# Shaping a nanobody against phage FluMu gp41

The target is phage FluMu protein gp41 from Burkholderiales, or possibly one domain of it. The site spans strands, loops and helices, and the binder is a 119-residue nanobody. All structures and outcomes here are computed predictions, untested by experiment.

Target sequence: MPNFVGKFKKGMKIGKEVHMDYELREMTTEDMLEAEVEAPLSTPMNYKAAVAARQLVRVGSYEGPFTTGMVRKLHPVDFNELTMVGLDEVAKLGEDSSPSVETD

Starting nanobody: ELQLVESGGGLVQAGGSLTVSCAASGDTSNIAIMGWSRQAPGKERELVAEIDEDGSTRYADTVKGRFTISRDNAKNTLYLQMNSLKPEDTAMYYCAAYTFVNSKQDKHWGQGTQVTVSG

Here is the predicted structure of the unmutated complex.
Amino acid sequence: MPNFVGKFKKGMKIGKEVHMDYELREMTTEDMLEAEVEAPLSTPMNYKAAVAARQLVRVGSYEGPFTTGMVRKLHPVDFNELTMVGLDEVAKLGEDSSPSVETD
Amino acid sequence: ELQLVESGGGLVQAGGSLTVSCAASGDTSNIAIMGWSRQAPGKERELVAEIDEDGSTRYADTVKGRFTISRDNAKNTLYLQMNSLKPEDTAMYYCAAYTFVNSKQDKHWGQGTQVTVSG
Repeated sequence: MPNFVGKFKKGMKIGKEVHMDYELREMTTEDMLEAEVEAPLSTPMNYKAAVAARQLVRVGSYEGPFTTGMVRKLHPVDFNELTMVGLDEVAKLGEDSSPSVETD
Repeated sequence: ELQLVESGGGLVQAGGSLTVSCAASGDTSNIAIMGWSRQAPGKERELVAEIDEDGSTRYADTVKGRFTISRDNAKNTLYLQMNSLKPEDTAMYYCAAYTFVNSKQDKHWGQGTQVTVSG
């Protein structure tokens, strides 16, 4: 599956610079399990951050490594978008293929 | 120019502990992330641990709970505390630093320090 390419609204600071373009790869079961060890599911925002950090392929021309801390420091609008993109692929794979209304 | 020098490797008995260090010198101002990787004979180099400038960490599954990465930003020194060492941890341990400035990423490696776990 091709990676998702998107743009932050406020950007991610890497080194001393802020960058707006990002690319996410498809979530794997290993990403989910590693993130769960790092951040328990009883703290779902922290869990989402840990998963998203593992899915990031690049931000601008920076190709990693990425930490959960880098994701946790995003502006809330960017954090929500990034983590929703990553989780959307899992939700679609878990459905029985009946389409649901995308706005629900 | 950025230079990384590892130290603290050696021979240790299984179950023992060892701390390795990495001193960064030269142009250290643009380091985004530092980390440790290791390479056992005949194997691919693998990530062990990473730490960003704010102290957030990431560990390989094989070392979680046993190894702790830390850094002293005032001294530009990276540490890896290794506890409960196993013969499988025997490897050359390399310090790495990732710099990112003017949209250019560069990776810098040290020369490595050997860790040998007898068991």

The site includes target residues K13 to H19, the loop from G60 to T67, and nearby helical positions such as M70 and K73. Numbering runs sequentially along each chain, without an antibody scheme. Every swap is made in the current lead, the best nanobody so far.

## Trial 1

Swapping D to I at position 52 and S to D at position 56, both in CDR2, is disfavored by the calculation. D52 hydrogen-bonds to target T67, while S56 only grazes target T67 and G69. The variant cannot be placed reliably, and neither swap can be blamed alone.

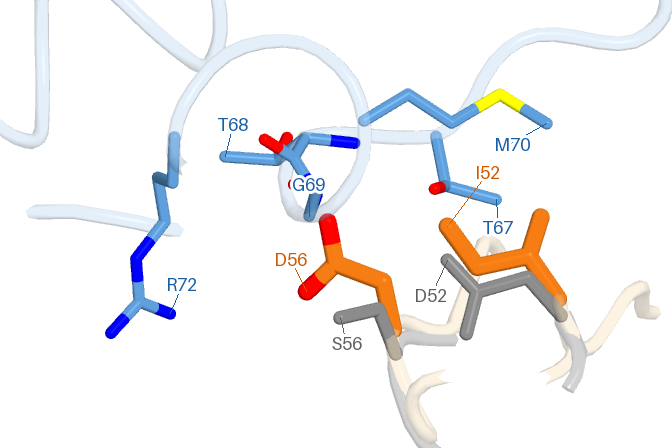
Swaps at 52 and 56 overlaid on the earlier pose near target T67 and G69, with old side chains gray, new ones orange and target residues blue. In every panel, a dashed line is a polar contact in that particular model; the text follows the consensus of the predictions, so the two can differ.

## Trial 2

In CDR3, F to L at position 100 with Q to G at position 105 comes out behind. F100 rests against target I14, H19, S61 and Y62, and Q105 hydrogen-bonds to the target backbone at E63 and G64. Smaller residues may forfeit these contacts, though the variant's placement is uncertain.

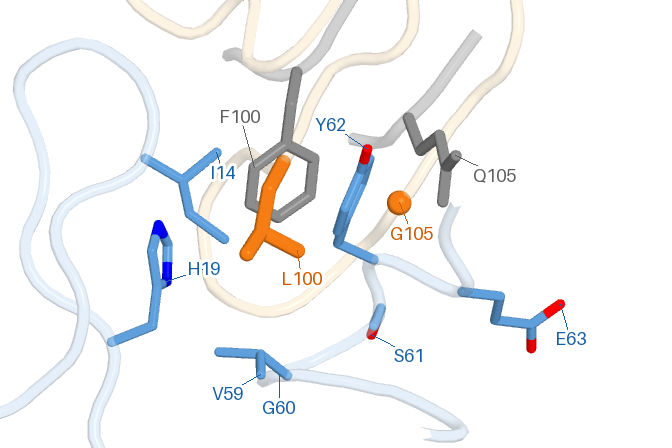
Swaps at 100 and 105 beside target I14, H19, Y62 and E63.

## Trial 3

The calculation disfavors D to Q at position 52. No dependable complex emerges. Glutamine can still form hydrogen bonds, so the fit against target T67 may depend on aspartate's shorter reach or its charge.

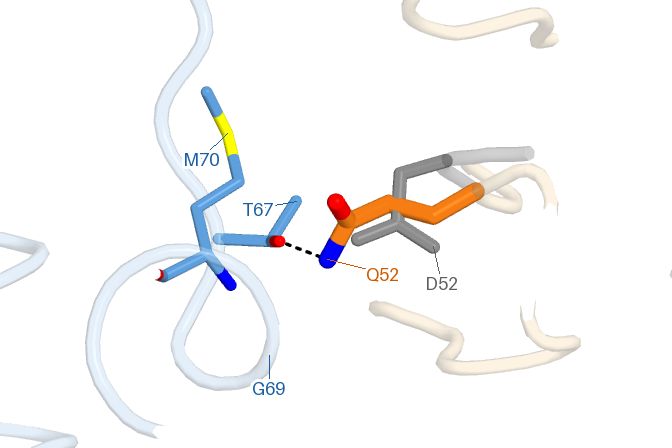
D to Q at position 52, near target T67, G69 and M70.

## Trial 4

I to F at position 33, in CDR1, falls behind in the prediction. I33 sits against target P65. A rigid ring may be too bulky there, although the model cannot settle on a position for this variant.

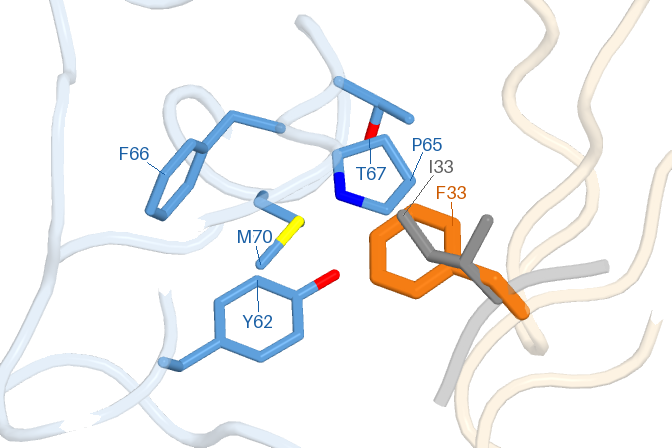
I to F at position 33, near target P65 and T67.

## Trial 5

D to Y at position 54 comes out ahead and becomes the current lead. This CDR2 aspartate forms a salt bridge with target K73. Tyrosine gives that up but lies against target G69, M70 and K73, and its broad ring plausibly suits the nonpolar parts of methionine and lysine.

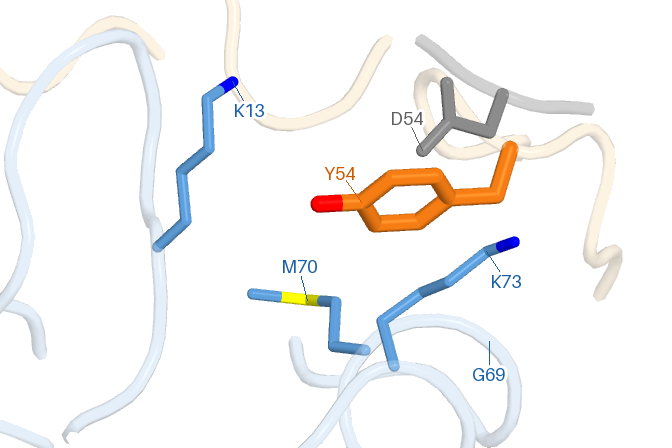
D to Y at position 54, with target G69, M70 and K73.

## Trial 6

F to T at position 100 is disfavored. Threonine hydrogen-bonds to the backbone of target I14 and still touches Y62, but loses target H19 and S61. Among shifts elsewhere, binder E53 loses its salt bridge to target K13. A small polar group apparently cannot replace the ring's coverage.

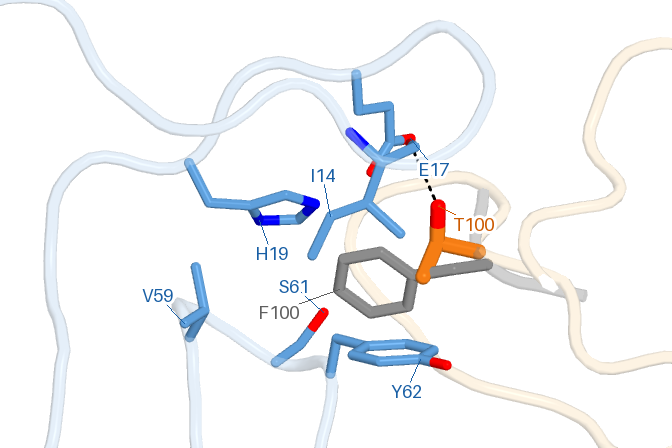
F to T at position 100, among target I14, H19 and Y62.

## Trial 7

With Y to L at position 54, the design comes out far behind. It has no trustworthy placement to compare with tyrosine's contacts at target G69, M70 and K73. Hydrophobicity alone seems insufficient here.

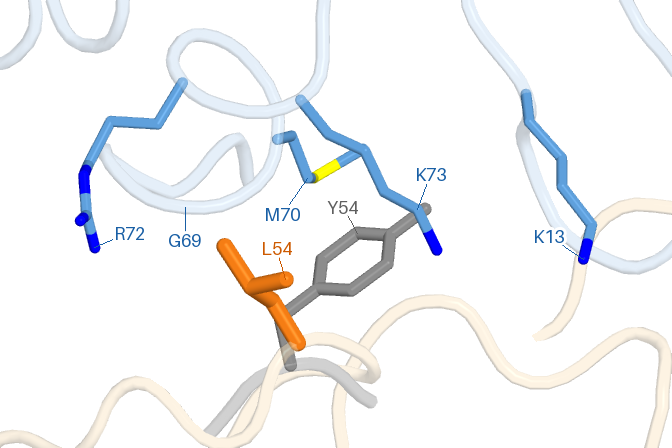
Y to L at position 54, near target G69, M70 and K73.

## Trial 8

The calculation disfavors Y to H at position 54. Histidine keeps contact with target K73 but loses G69 and M70. It probably offers neither tyrosine's coverage nor aspartate's negative charge.

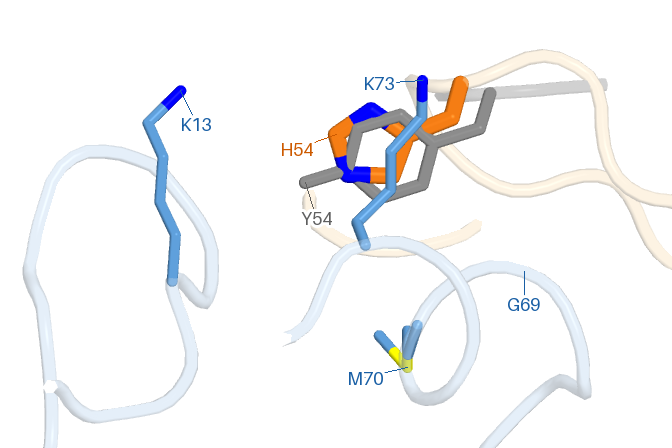
Y to H at position 54, beside target M70 and K73.

## Trial 9

N to Y at position 30 finishes about level, so the current lead stays. This CDR1 asparagine only brushes target G15 and K16, whereas tyrosine settles against K16. An added contact need not improve a design.

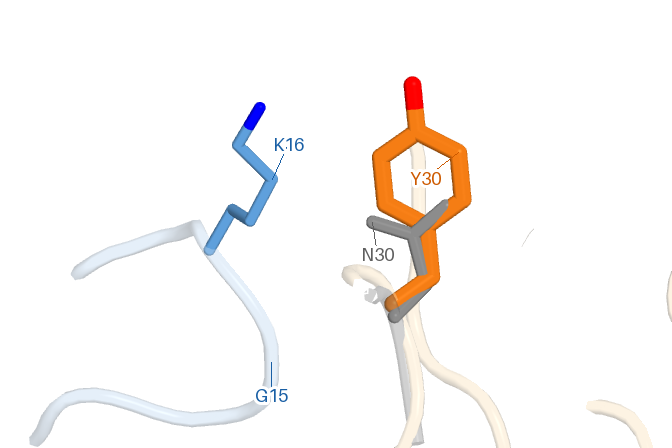
N to Y at position 30, with target G15 and K16.

## Trial 10

I to V at position 33 is favored by the calculation and carried forward. Both side chains touch target P65, so the contacts do not explain the gain. Valine, one carbon smaller, may simply fit more comfortably.

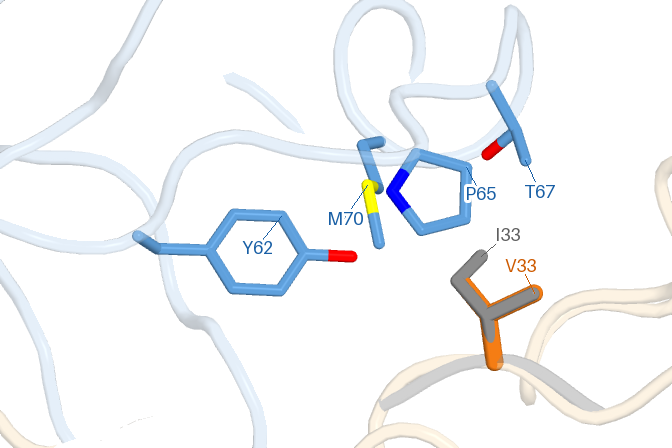
I to V at position 33, near target Y62, P65 and T67.

## Trial 11

Together, A to L at position 32 and F to Y at position 100 come out ahead, and both are kept. In CDR1, leucine retains alanine's contact with target Y62 and reaches I14. Tyrosine preserves phenylalanine's contacts, adds target E17, and hydrogen-bonds to target H19 and the S61 backbone.

Elsewhere, binder K64 meets target V37 and binder S103 gains a hydrogen bond to target E17, while contacts with target K13 and K16 are lost. Fuller packing and the new hydroxyl could each help, but this trial cannot separate them.

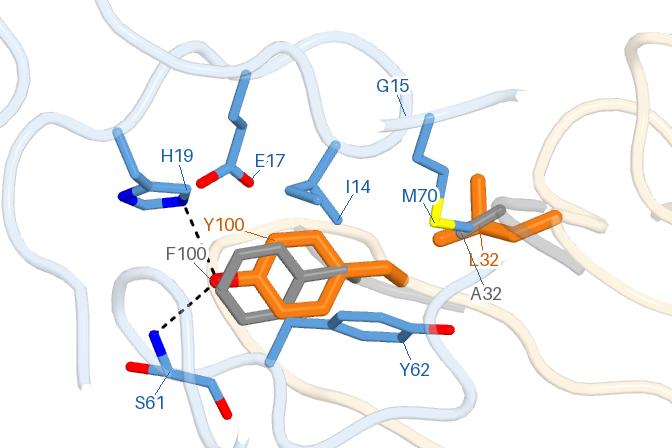
Swaps at 32 and 100 among target I14, E17, H19, S61 and Y62.

## Trial 12

Swapping Y to D at position 54 leaves the prediction about even, and Y54 stays. The salt bridge to target K73 returns in place of packing against G69, M70 and K73. Tyrosine's earlier advantage thus seems to depend on the surrounding sequence.

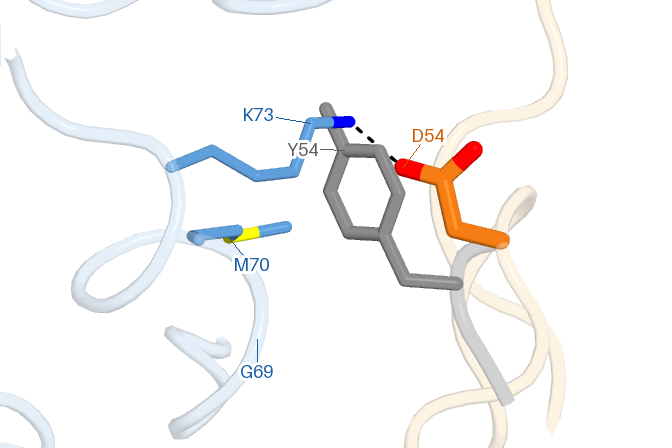
Y to D at position 54, with target G69, M70 and K73.

## Trial 13

V to M at position 33 combined with Y to F at position 98 comes out behind. Both positions still touch target P65, and methionine also reaches T67, while binder K64 loses target V37. Crowding at 33 or the missing hydroxyl at 98 could be responsible.

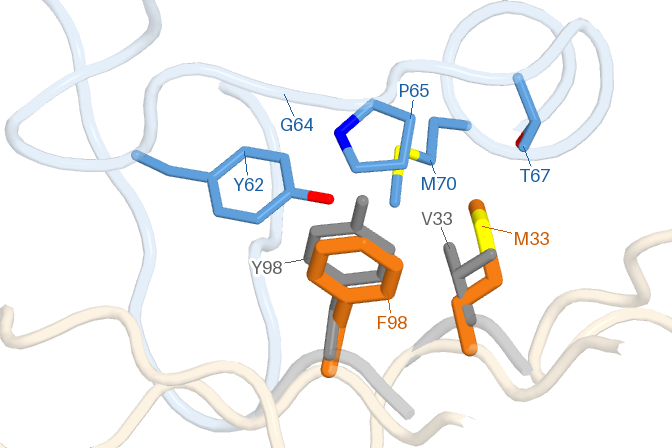
Swaps at 33 and 98 around target P65 and T67.

## Trial 14

The calculation strongly disfavors L to K at position 32. Lysine touches target G15 instead of I14 and Y62, and binder Y100 loses target E17. A charged side chain probably suits this hydrophobic patch poorly, since burying a charge is costly.

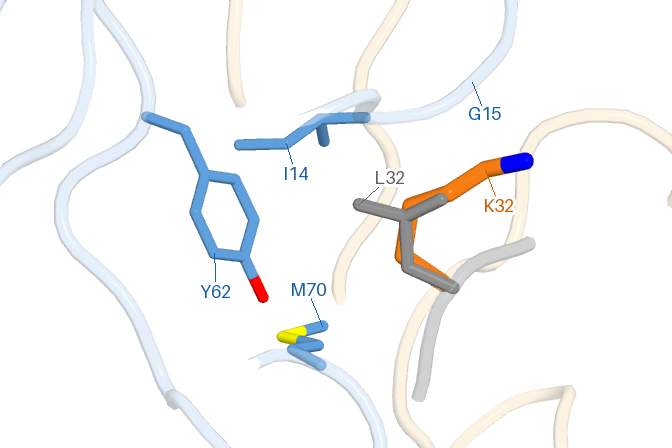
L to K at position 32, near target I14, G15 and Y62.

## Trial 15

Y to S at position 98 lands far behind in the prediction. This CDR3 tyrosine lies against target P65, which serine scarcely reaches, and binder K64 also loses target V37. Aromatic rings pair well with proline, so removing the ring is the likely cost.

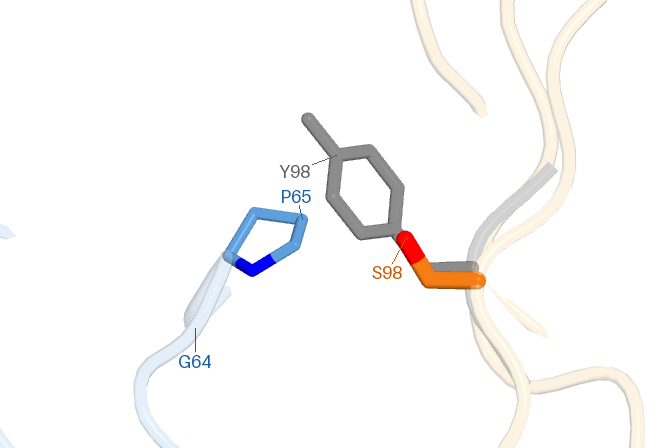
Y to S at position 98, beside target G64 and P65.

## Trial 16

L to V at position 32 comes out ahead and joins the current lead. Both residues contact target I14 and Y62, leaving the gain unexplained by contacts. Compact valine may cover the same patch with less strain.

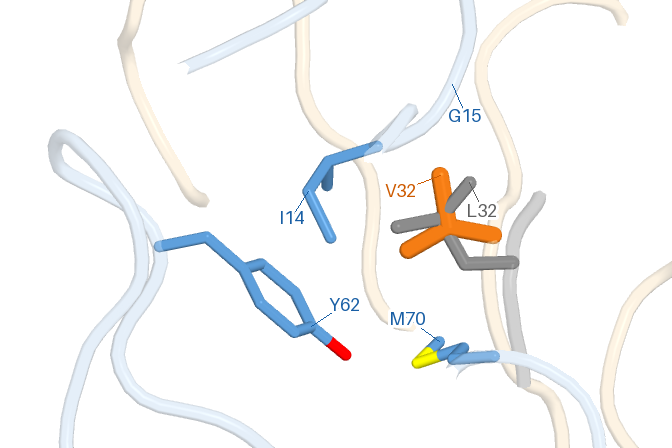
L to V at position 32, with target I14 and Y62.

## Trial 17

Y to L at position 100 is disfavored by the calculation. Leucine still touches target I14, E17 and Y62, but loses the packing and hydrogen bonds at H19 and S61. A new hydrogen bond from binder E53 to the target G15 backbone apparently does not compensate.

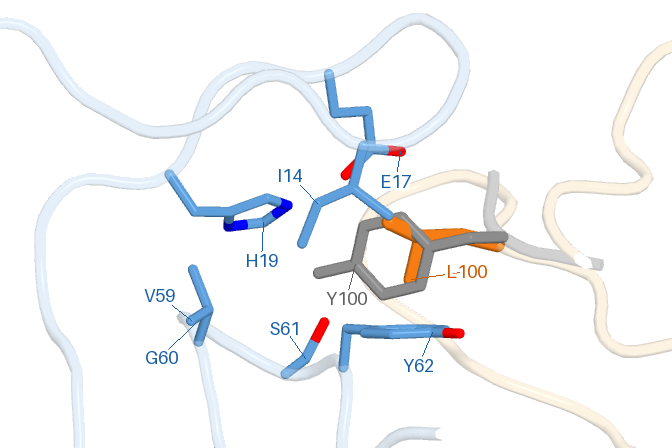
Y to L at position 100, among target I14, H19, S61 and Y62.

## The final design

The best design is that of trial 16, which comes out far ahead of the start and has a confidently predicted interface. It differs from the start by carrying V32, V33, Y54 and Y100.

Final nanobody: ELQLVESGGGLVQAGGSLTVSCAASGDTSNIVVMGWSRQAPGKERELVAEIDEYGSTRYADTVKGRFTISRDNAKNTLYLQMNSLKPEDTAMYYCAAYTYVNSKQDKHWGQGTQVTVSG

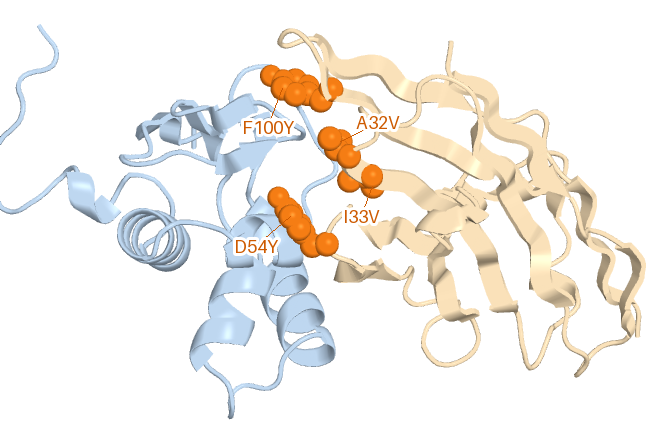
The final complex, with the target pale blue, the binder pale orange and side chains that differ from the start as orange spheres.

## What this target wants

The predictions favor compact hydrophobic residues in CDR1: valine at 32 against target I14 and Y62, and valine at 33 against target P65. In CDR3 they favor aromatic rings, with Y98 on target P65 and Y100 spanning target I14, H19 and Y62. Binder N102, S103 and Q105 add modelled hydrogen bonds, though none is varied alone.

In CDR2, the calculation prefers aspartate at 52 beside target T67. Position 54 accepts either tyrosine lying across target G69, M70 and K73 or, in the later design, aspartate paired with K73.

The largest predicted penalties come from lysine at 32, leucine at 54 and serine at 98. Bulky residues at 33, glutamine at 52, histidine at 54 and loss of the ring at 100 are also best avoided.